Side-chain substitutions in a nanobody modelled against a DUF3887 domain-containing protein

The starting design was a 114-residue nanobody (VHH), set against a DUF3887 domain-containing protein from Flavobacteriaceae. All structures and binding effects described here were computed, not measured.

Target sequence: MKKGIVLIVAMLSFAIGFSQNTEKTNYKTTVDIFTKHYNNDNYRAIYNMLDDNFKKTFTLEKVNTFFKNEINAGALGKIKSRELKDIVRTGHTYIVTFENGTGEAFFLLDEENKIKGFQLSKK

Starting nanobody sequence: QVQLVESGGGLVQVGGSLRLSCVVSGSTFSTSLVGWYRQAPGKRREMVADIFMGGVTFYAGSVKGRFTISRDNAKKTSYLQMNNVKPEDTGVYYCRLIGTGDYWGQGTQVTVSS

Backbone model:
């Protein structure tokens, strides 16, 4: 009797606690597109997701070198999943699961949903 | 292999200015996040400023408006311009490089005298 009521309250309290770490829709859309491009080795398409100012320093040649050599996407494999870790500095941080490892990715979008801030670290 | 060397620390009077430098070798600097952190005696190391590969910056509230982080990718160097320094800014300042690895420099001492 009393134990069943306690269980119901605990379940409801648990469900209510999740709402503050919800991935924003524009980030979900952008990161899904980024993931498809990464998984197809389409680094030109990733470059085209950058805002104009970011393209000045993170050129197509540097984007190619970053994913092919620094990240070594060939060895790391495709992105299988991601999980929102935190919303910090108005951007989204994810734990990213690859076929052959894990990493942490940061995305910050401008008002046109172009990538203005990006970081990828592998573990 | 990867080395971060901070310089430019020293004694500075309250209200004065100081510029710190962090020179990076053995890593691809241009695709890394650079952070500046500080640690006062008996306190935890705290973030001061970050600069991302595209130039987006973030500052701790205690230094916003007084400190400016910058980077020169050609020189593989980050700068922390410290203006209008306060006694609370005293500590060891460290640069941090986050990319495919996570690296710290050895630090440079900043002492703000009244």
């Amino acid at each position: 009797m009393k134990k069943g009521i306690v269980l119901i309250v605990a379940m409801l309290s648990f469900a209510i606690g999740f709402s503050q770490n919800t991935e924003k829709t524009n980030y979900k859309t952008t990161v899904d597109i980024f993931t498809k491009h990464y998984n197809n080795d389409n680094y030109r398409a990733i470059y085209n997701m950058l805002d104009d100012n970011f393209k000045k320093t993170f050129t197509l040649e540097k984007v190619n070198t970053f994913f092919k050599n620094e990240i070594n996407a060939g060895a790391l494999g495709k992105i299988k999943s991601r999980e929102l870790k935190d919303i910090v500095r108005t951007g989204h941080t994810y734990i990213v699961t690859f076929e052959n490892g894990t990493g942490e990715a940061f995305f910050l979008l401008d008002e046109e949903n172009k990538i203005k801030g990006f970081q990828l670290s592998k573990k | 292999q990867v080395q971060l060397v901070e310089s430019g620390g020293g004694l500075v009077q309250v209200g004065g200015s100081l510029r710190l430098s962090c020179v990076v070798s053995g890593s691809t600097f241009s695709t890394s996040l650079v952070g500046w952190y500080r640690q006062a005696p008996g306190k935890r190391r705290e973030m001061v400023a970050d600069i991302f590969m595209g130039g987006v910056t973030f500052y701790a509230g205690s230094v916003k408006g007084r400190f400016t982080i910058s980077r020169d990718n050609a020189k593989k160097t980050s700068y922390l311009q410290m203006n209008n320094v306060k006694p609370e800014d005293t500590g060891v300042y460290y640069c941090r490089l986050i990319g495919t690895g996570d690296y710290w420099g050895q630090g440079t001492q900043v002492t703000v005298s009244s």

Residues are numbered sequentially along each chain, not by an antibody scheme. All three of the binder's CDR loops met the target. In CDR1, Thr28 and Thr31 lay against the target's helical Glu70, with Thr31 hydrogen bonding to it and also touching Phe66, while Leu33 rested on the target's strand residue Gln119. In CDR2, Asp50 formed a salt bridge with target Arg89, Phe52 covered target Phe106 and Gln119, and Met53 sat among target Phe54, Phe58 and Phe118. Binder Val56 met target Lys116, and the binder's own Phe58 leaned on Arg89. From CDR3, Ile98 made a backbone hydrogen bond to Gln119, and Thr100 reached Glu70.

Each variant carried one substitution in the binder and was compared with the baseline, the best design up to that point.

Variant 1. In this binder, leucine 33 to valine did not appreciably alter predicted binding. The shorter, branched valine still rested against target Gln119, although the backbone hydrogen bond that Leu33 had made to it was gone. Either small hydrophobic residue apparently served at this CDR1 position. The baseline kept leucine.

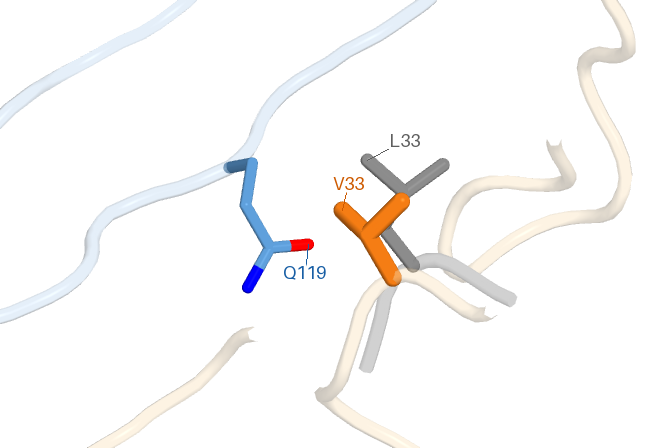
Leucine 33 to valine beside target Gln119, with the old side chain gray, the new one orange and target residues blue. Here and below, any dashes link polar atoms that lie close in one sampled model; the text follows the consensus of the predictions, so the two can differ.

Variant 2. The expectation from the model was that glycine 54 to tyrosine would greatly weaken binding. This CDR2 glycine had only grazed target Phe54 and Thr57, whereas tyrosine pressed against both and against target Phe58. The binder shifted, bringing its own Phe58 onto target Phe106 but breaking the Leu33–Gln119 hydrogen bond and the Asp50–Arg89 salt bridge. The ring probably needed more room than the original arrangement offered, so glycine stayed.

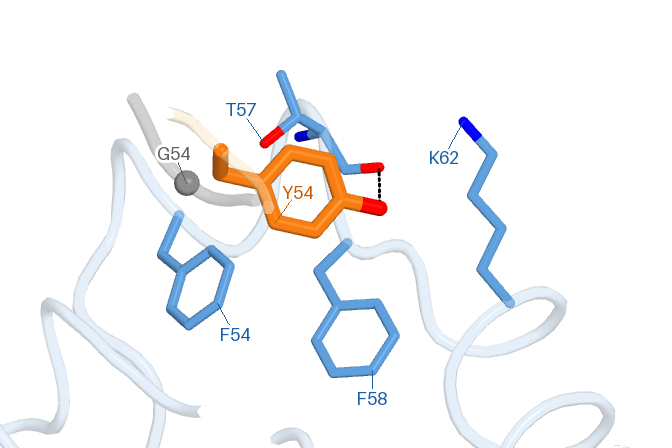
Glycine 54 to tyrosine, with target Phe54, Thr57, Phe58 and Lys62.

Variant 3. Threonine 31 to aspartate was evaluated for its effect on binding, and the prediction was strongly unfavorable. Aspartate still touched target Phe66 and gained a backbone hydrogen bond to Gln119, but it replaced threonine's hydrogen bond to Glu70 with a negative charge close to that acid. Binder Thr28 also came away from Glu70. Repulsion between the carboxylates likely contributed, and the variant was dropped.

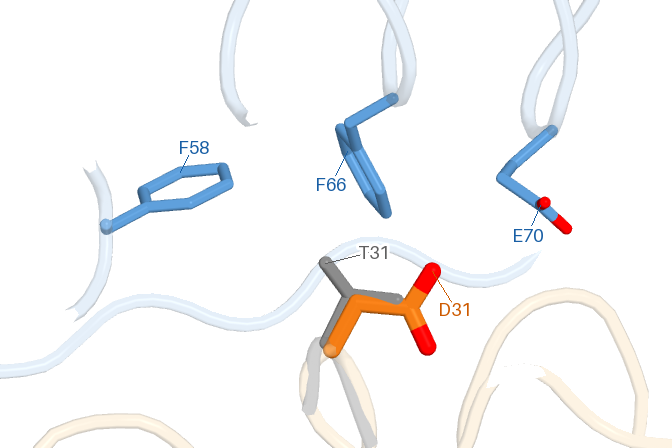
Threonine 31 to aspartate near target Phe58, Phe66 and Glu70.

Variant 4. What methionine 53 to isoleucine produced was weaker predicted binding. Isoleucine kept the contacts with target Phe54 and Phe58 but met Gln119 in place of Phe118. Methionine's long, flexible side chain may reach into this aromatic cluster in a way that a shorter, β-branched one cannot. Methionine was retained.

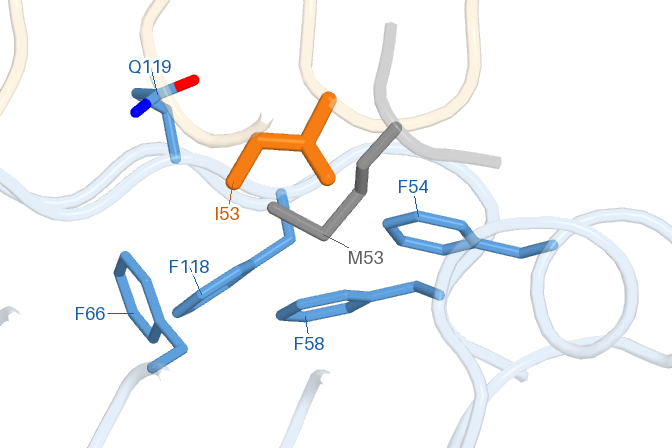
Methionine 53 to isoleucine among target Phe54, Phe58, Phe66, Phe118 and Gln119.

Variant 5. In this binder, glycine 99 to alanine boosted predicted binding. Both residues made only glancing contact with the target segment from Gln119 to Ser121, but the neighboring binder Thr100 gained a main-chain hydrogen bond with the backbone of target Lys122. Alanine restricts backbone motion more than glycine does, and it may have steadied CDR3 beside this segment. The variant became the baseline.

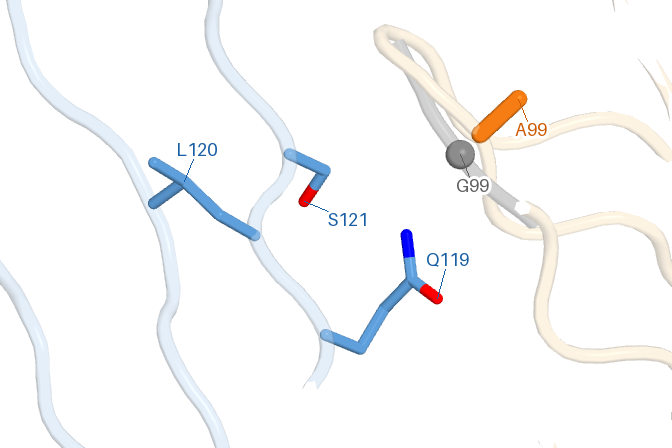
Glycine 99 to alanine alongside target Gln119, Leu120 and Ser121.

Variant 6. Threonine 31 to asparagine was expected to weaken binding severely. In the new baseline, Thr31 touched target Phe58, Phe66 and Glu70, hydrogen bonded to Glu70, and made a backbone hydrogen bond to Gln119. Asparagine preserved all of this except the Phe58 contact, while binder Met53 lost touch with target Phe118. Since a neutral residue also fared badly, shape seemed to matter here as well as charge. Threonine stayed.

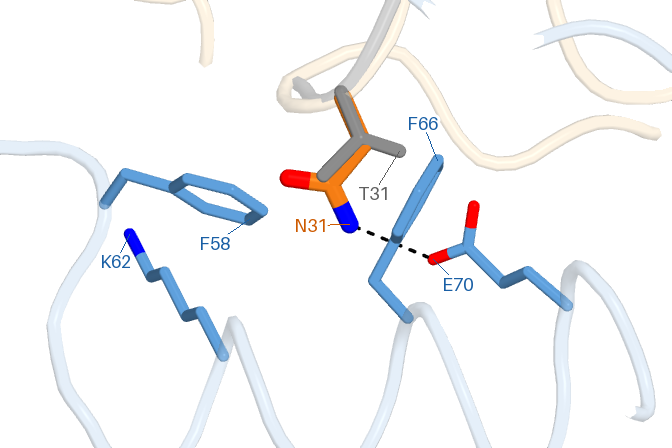
Threonine 31 to asparagine, with target Phe58, Lys62, Phe66 and Glu70.

Variant 7. When phenylalanine 52 to arginine was evaluated, the computed effect on binding was favorable. Phenylalanine had lain against target Arg89 and Phe106, and arginine kept only Phe106. Next door, binder Met53 gained backbone hydrogen bonds to the main chain of target Phe118 and to Gln119, and binder Val56 gained contact with Phe106. The Leu33–Gln119 and Thr100–Lys122 hydrogen bonds and the Asp50–Arg89 salt bridge were lost. Closer seating of CDR2 on the target's strands may have outweighed those losses. This variant, carrying Arg52 and Ala99, became the baseline.

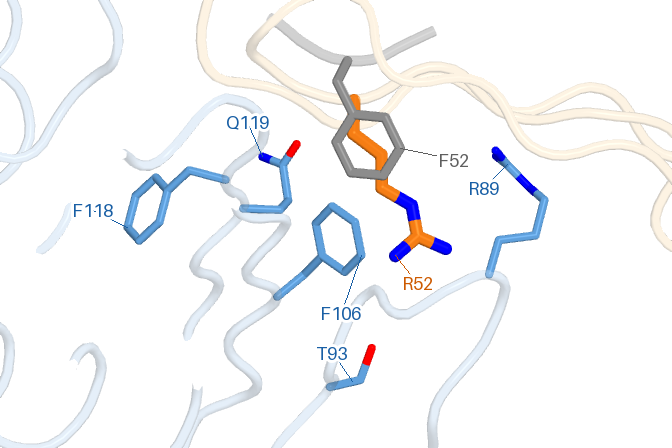
Phenylalanine 52 to arginine, with target Arg89, Thr93, Phe106, Phe118 and Gln119.

Variant 8. Isoleucine 98 to threonine produced essentially unaltered predicted binding. Either side chain merely brushed target Ser121, so a more polar residue probably had little to disturb. Elsewhere, binder Arg52 met Gln119 and Ala99 formed a main-chain hydrogen bond with Lys122, while Thr28 lost a hydrogen bond to Glu70. The baseline kept isoleucine.

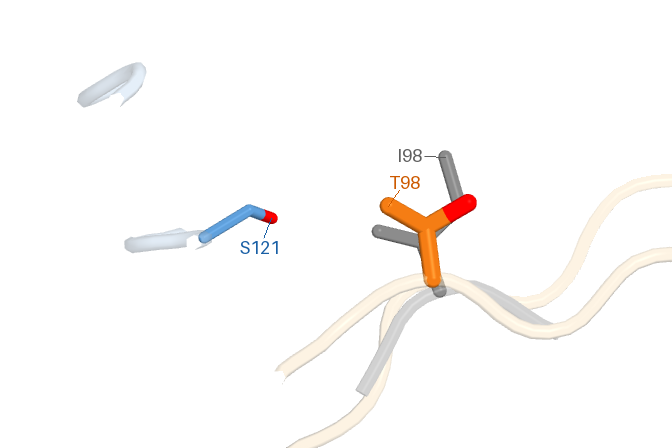
Isoleucine 98 to threonine next to target Ser121.

Variant 9. In this binder, threonine 31 to isoleucine sharply reduced predicted binding. The variant could not be placed reliably on the target, so its contacts were unknown. Isoleucine shares threonine's branching but is larger and has no hydroxyl to offer target Glu70, and either difference could have mattered. It was not carried forward.

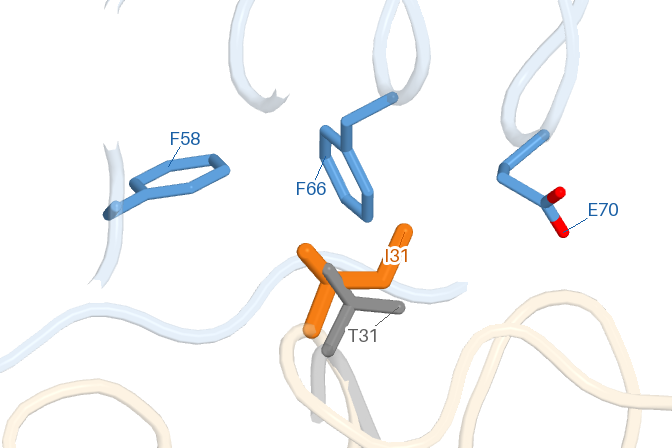
Threonine 31 to isoleucine, with target Phe58, Phe66 and Glu70.

Variant 10. The expectation was that threonine 31 to serine would weaken binding, though less than the earlier substitutions at this position. Serine retained the hydrogen bonds to target Glu70 and Gln119 and the contact with Phe66, but no longer fitted closely against Glu70. This suggested that the small hydroxyl side chain did much of the work and that threonine's methyl group completed the fit. Threonine was retained.

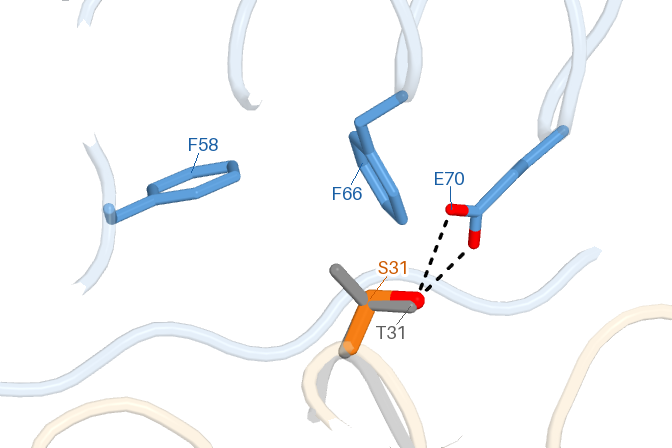
Threonine 31 to serine near target Phe58, Phe66 and Glu70.

Variant 11. Arginine 52 to asparagine was evaluated, and the prediction for binding was strongly unfavorable. Arginine had rested on target Phe106, whereas the asparagine variant yielded no dependable arrangement with the target. There were thus no new contacts from which to infer a cause. Arginine stayed.

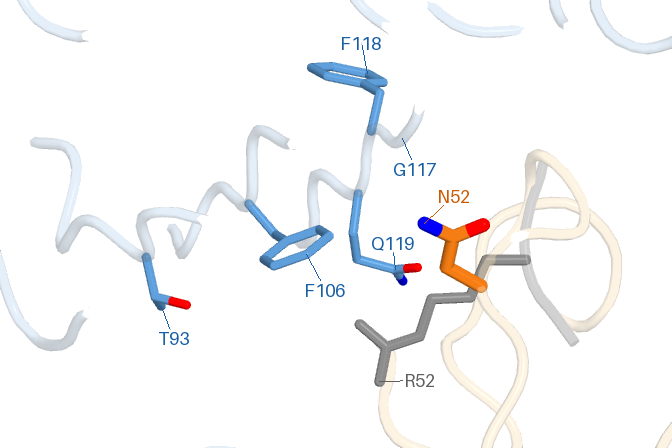
Arginine 52 to asparagine, with target Thr93, Phe106, Gly117, Phe118 and Gln119.

Variant 12. What valine 56 to tyrosine produced was much weaker predicted binding. Valine had sat against target Phe106 and Leu108. Tyrosine left Phe106, kept Leu108 and reached Lys116 and Gly117, hydrogen bonding to the Lys116 backbone. Although binder Arg52 gained contact with Gln119, Met53 lost its main-chain bond to Phe118, and binder Phe58 parted from Arg89. The large ring seemed to unsettle its CDR2 neighbors, and the variant was set aside.

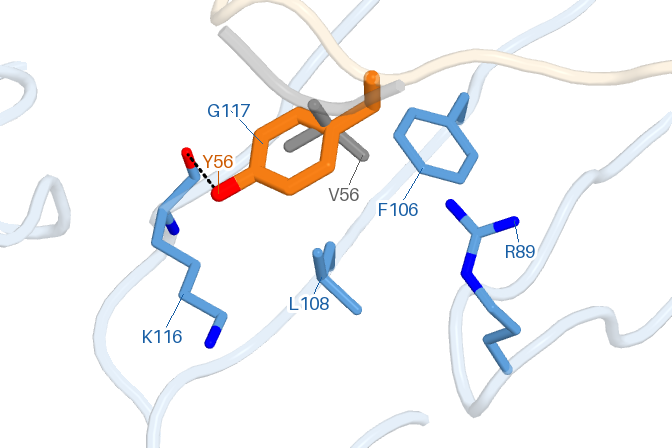
Valine 56 to tyrosine among target Arg89, Phe106, Leu108, Lys116 and Gly117.

Variant 13. In this binder, threonine 57 to arginine made no clear difference to predicted binding. The position hydrogen bonded to target Arg89 through its backbone both before and after. Because that interaction needs no particular side chain, even a long, charged one could apparently be accommodated. The baseline kept threonine.

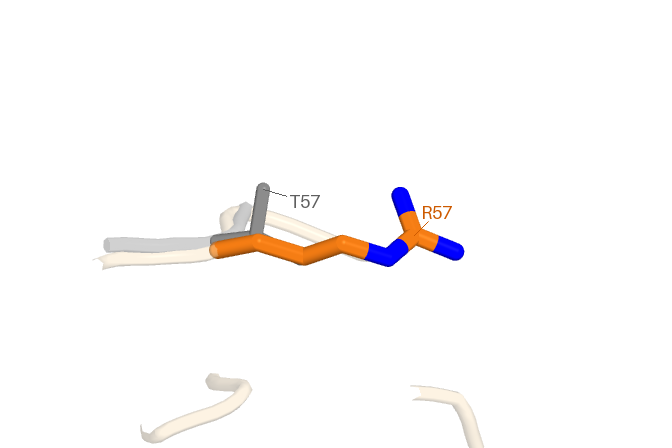
Threonine 57 to arginine, with no target residue near enough to be drawn.

Variant 14. Threonine 31 to asparagine, now tried with Arg52 present, was expected to weaken binding greatly. Asparagine reproduced threonine's contacts with target Phe66, Glu70 and Gln119. However, binder Met53 lost its main-chain bond to Phe118, and binder Lys64 came near the like-charged Arg89. The local contacts did not explain the penalty, but in both backgrounds asparagine disturbed Met53, perhaps through its different shape. Threonine stayed.

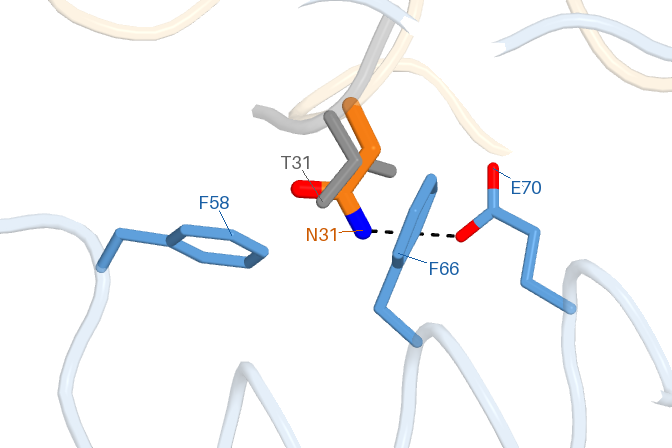
Threonine 31 to asparagine in the Arg52 background, with target Phe58, Phe66 and Glu70.

Variant 15. Arginine 52 to threonine was evaluated for its effect on binding, and the computed verdict was neutral. Threonine only skimmed target Phe106, and the binder moved. Met53 gave up its backbone bonds to Phe118 and Gln119 and its close contact with Gln119. In exchange, binder Leu33 and Ile98 made backbone hydrogen bonds to Gln119, and the Asp50–Arg89 salt bridge returned. An alternative seating apparently compensated, so neither length nor positive charge was essential at position 52. The baseline kept arginine.

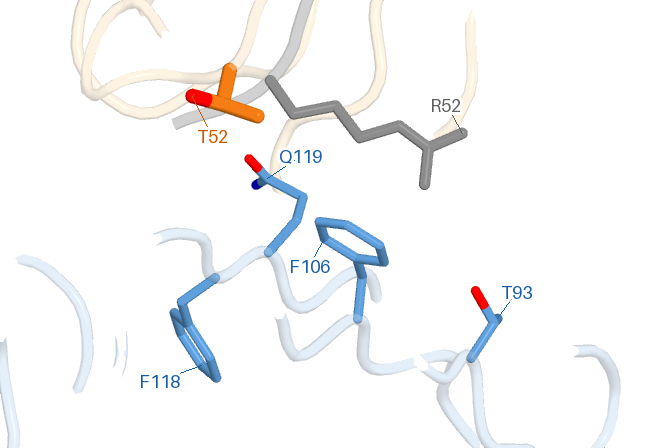
Arginine 52 to threonine, with target Thr93, Phe106, Phe118 and Gln119.

Variant 16. Alanine 99 to serine left predicted binding about where it was. Alanine had lightly touched target Ser121; serine did the same and also grazed Lys122, while binder Arg52 gained contact with Gln119. The hydroxyl found no hydrogen-bonding partner on the target, and the result fitted the idea that either small residue restrains the loop more than glycine. Alanine was retained.

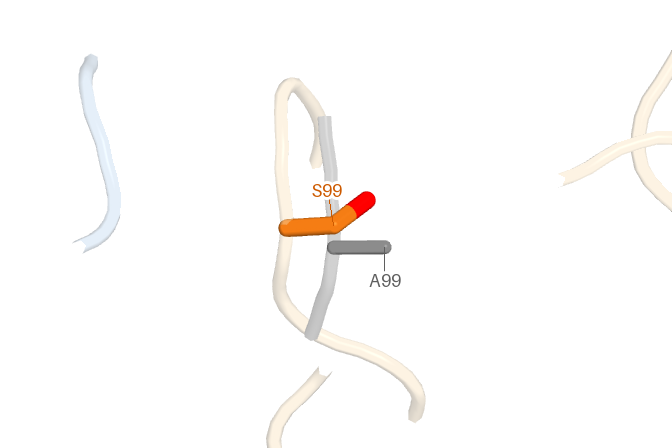
Alanine 99 to serine, with no target residue close enough to appear.

Variant 17. In this binder, phenylalanine 58 to histidine greatly reduced predicted binding. The binder's phenylalanine had spanned target Val88, Arg89 and Phe106, and histidine exchanged that packing for a hydrogen bond to Arg89. Binder Arg52 gained contact with Gln119, but the Thr28–Glu70 and Met53–Phe118 hydrogen bonds were lost. A smaller, polar ring seemed a poor match for this largely nonpolar patch, and phenylalanine stayed.

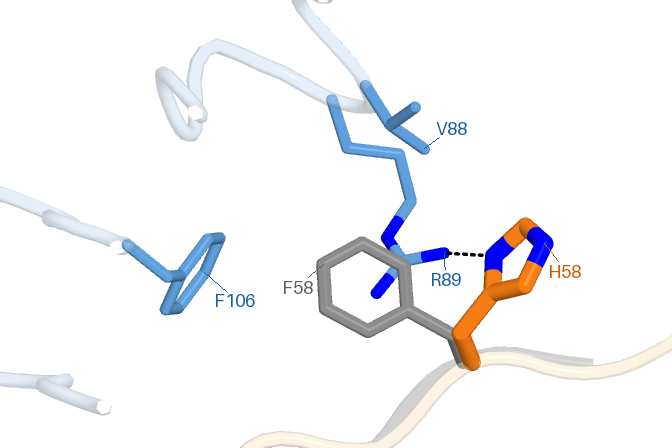
Binder phenylalanine 58 to histidine beside target Val88, Arg89 and Phe106.

Variant 18. The expectation was that valine 56 to phenylalanine would weaken binding. The ring kept valine's contacts with target Phe106 and Leu108 and added Arg89. As with tyrosine, however, binder Phe58 lost Arg89 and Met53 lost its main-chain bond to Phe118; binder Lys64 also approached the like-charged Arg89. Both aromatic substitutions pointed to limited room at this position, and valine was kept.

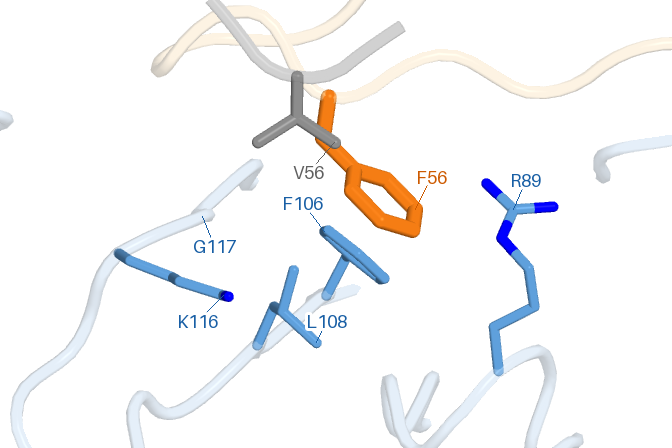
Valine 56 to phenylalanine among target Arg89, Phe106, Leu108, Lys116 and Gly117.

Variant 19. Phenylalanine 58 to aspartate was evaluated, and the predicted effect on binding was unfavorable. Aspartate formed a salt bridge with target Arg89 but gave up the ring's packing against Val88, Arg89 and Phe106. Binder Thr57 and Met53 lost their backbone bonds to Arg89 and Phe118, respectively, while Arg52 met Gln119 and Lys64 drew near Arg89. The salt bridge may explain why aspartate fared less badly than histidine, yet neither polar residue replaced the hydrophobic ring. The baseline stood.

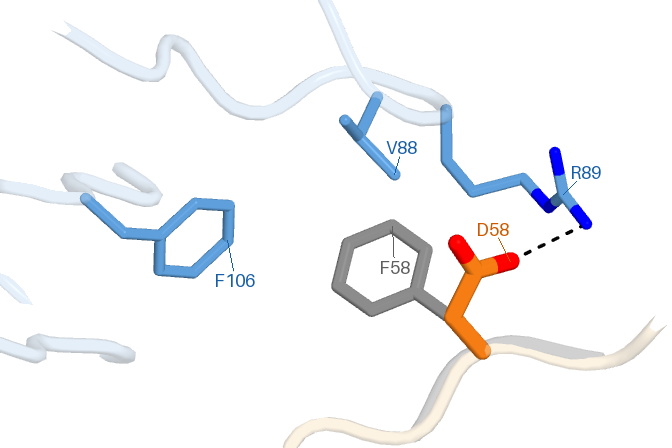
Binder phenylalanine 58 to aspartate, with target Val88, Arg89 and Phe106.

The best design overall was variant 7, which combined glycine 99 to alanine with phenylalanine 52 to arginine. It was predicted to bind better than the starting design, and its interface was modelled with moderate confidence.

Final nanobody sequence: QVQLVESGGGLVQVGGSLRLSCVVSGSTFSTSLVGWYRQAPGKRREMVADIRMGGVTFYAGSVKGRFTISRDNAKKTSYLQMNNVKPEDTGVYYCRLIATGDYWGQGTQVTVSS

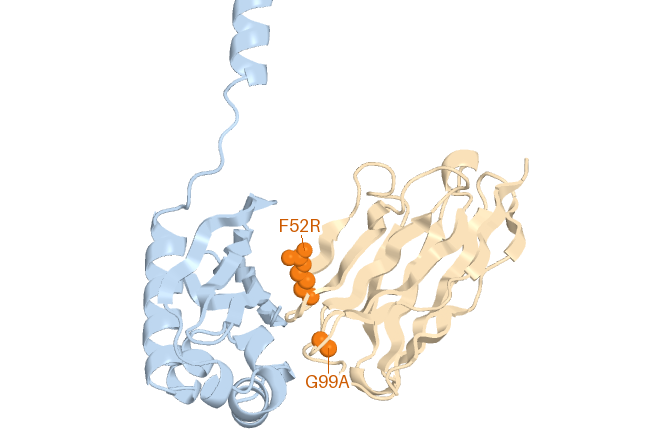
The whole final complex, with the target pale blue, the binder pale orange and the side chains that differ from the start as orange spheres.

For this target, the predictions favored an interface carried by binder position 31 and CDR2. Position 31 needed a small hydroxyl side chain, best supplied by threonine, to sit against target Phe66 and hydrogen bond to Glu70. Position 53 favored flexible methionine among target Phe54, Phe58 and Phe118. Position 56 favored compact valine against Phe106 and Leu108, and binder position 58 a hydrophobic ring across Val88, Arg89 and Phe106. Arginine or threonine served at position 52, in different arrangements, and alanine or serine at 99. Positions 33, 57 and 98 each tolerated the one substitution tried.

The predictions argued against an acid facing Glu70, asparagine or isoleucine at 31, asparagine at 52, β-branching at 53, bulky rings at 54 or 56, and polar replacements at 58. Added contacts and hydrogen bonds were not enough in themselves: the favored side chains were those that fitted their own sites and left their neighbors well seated on the target.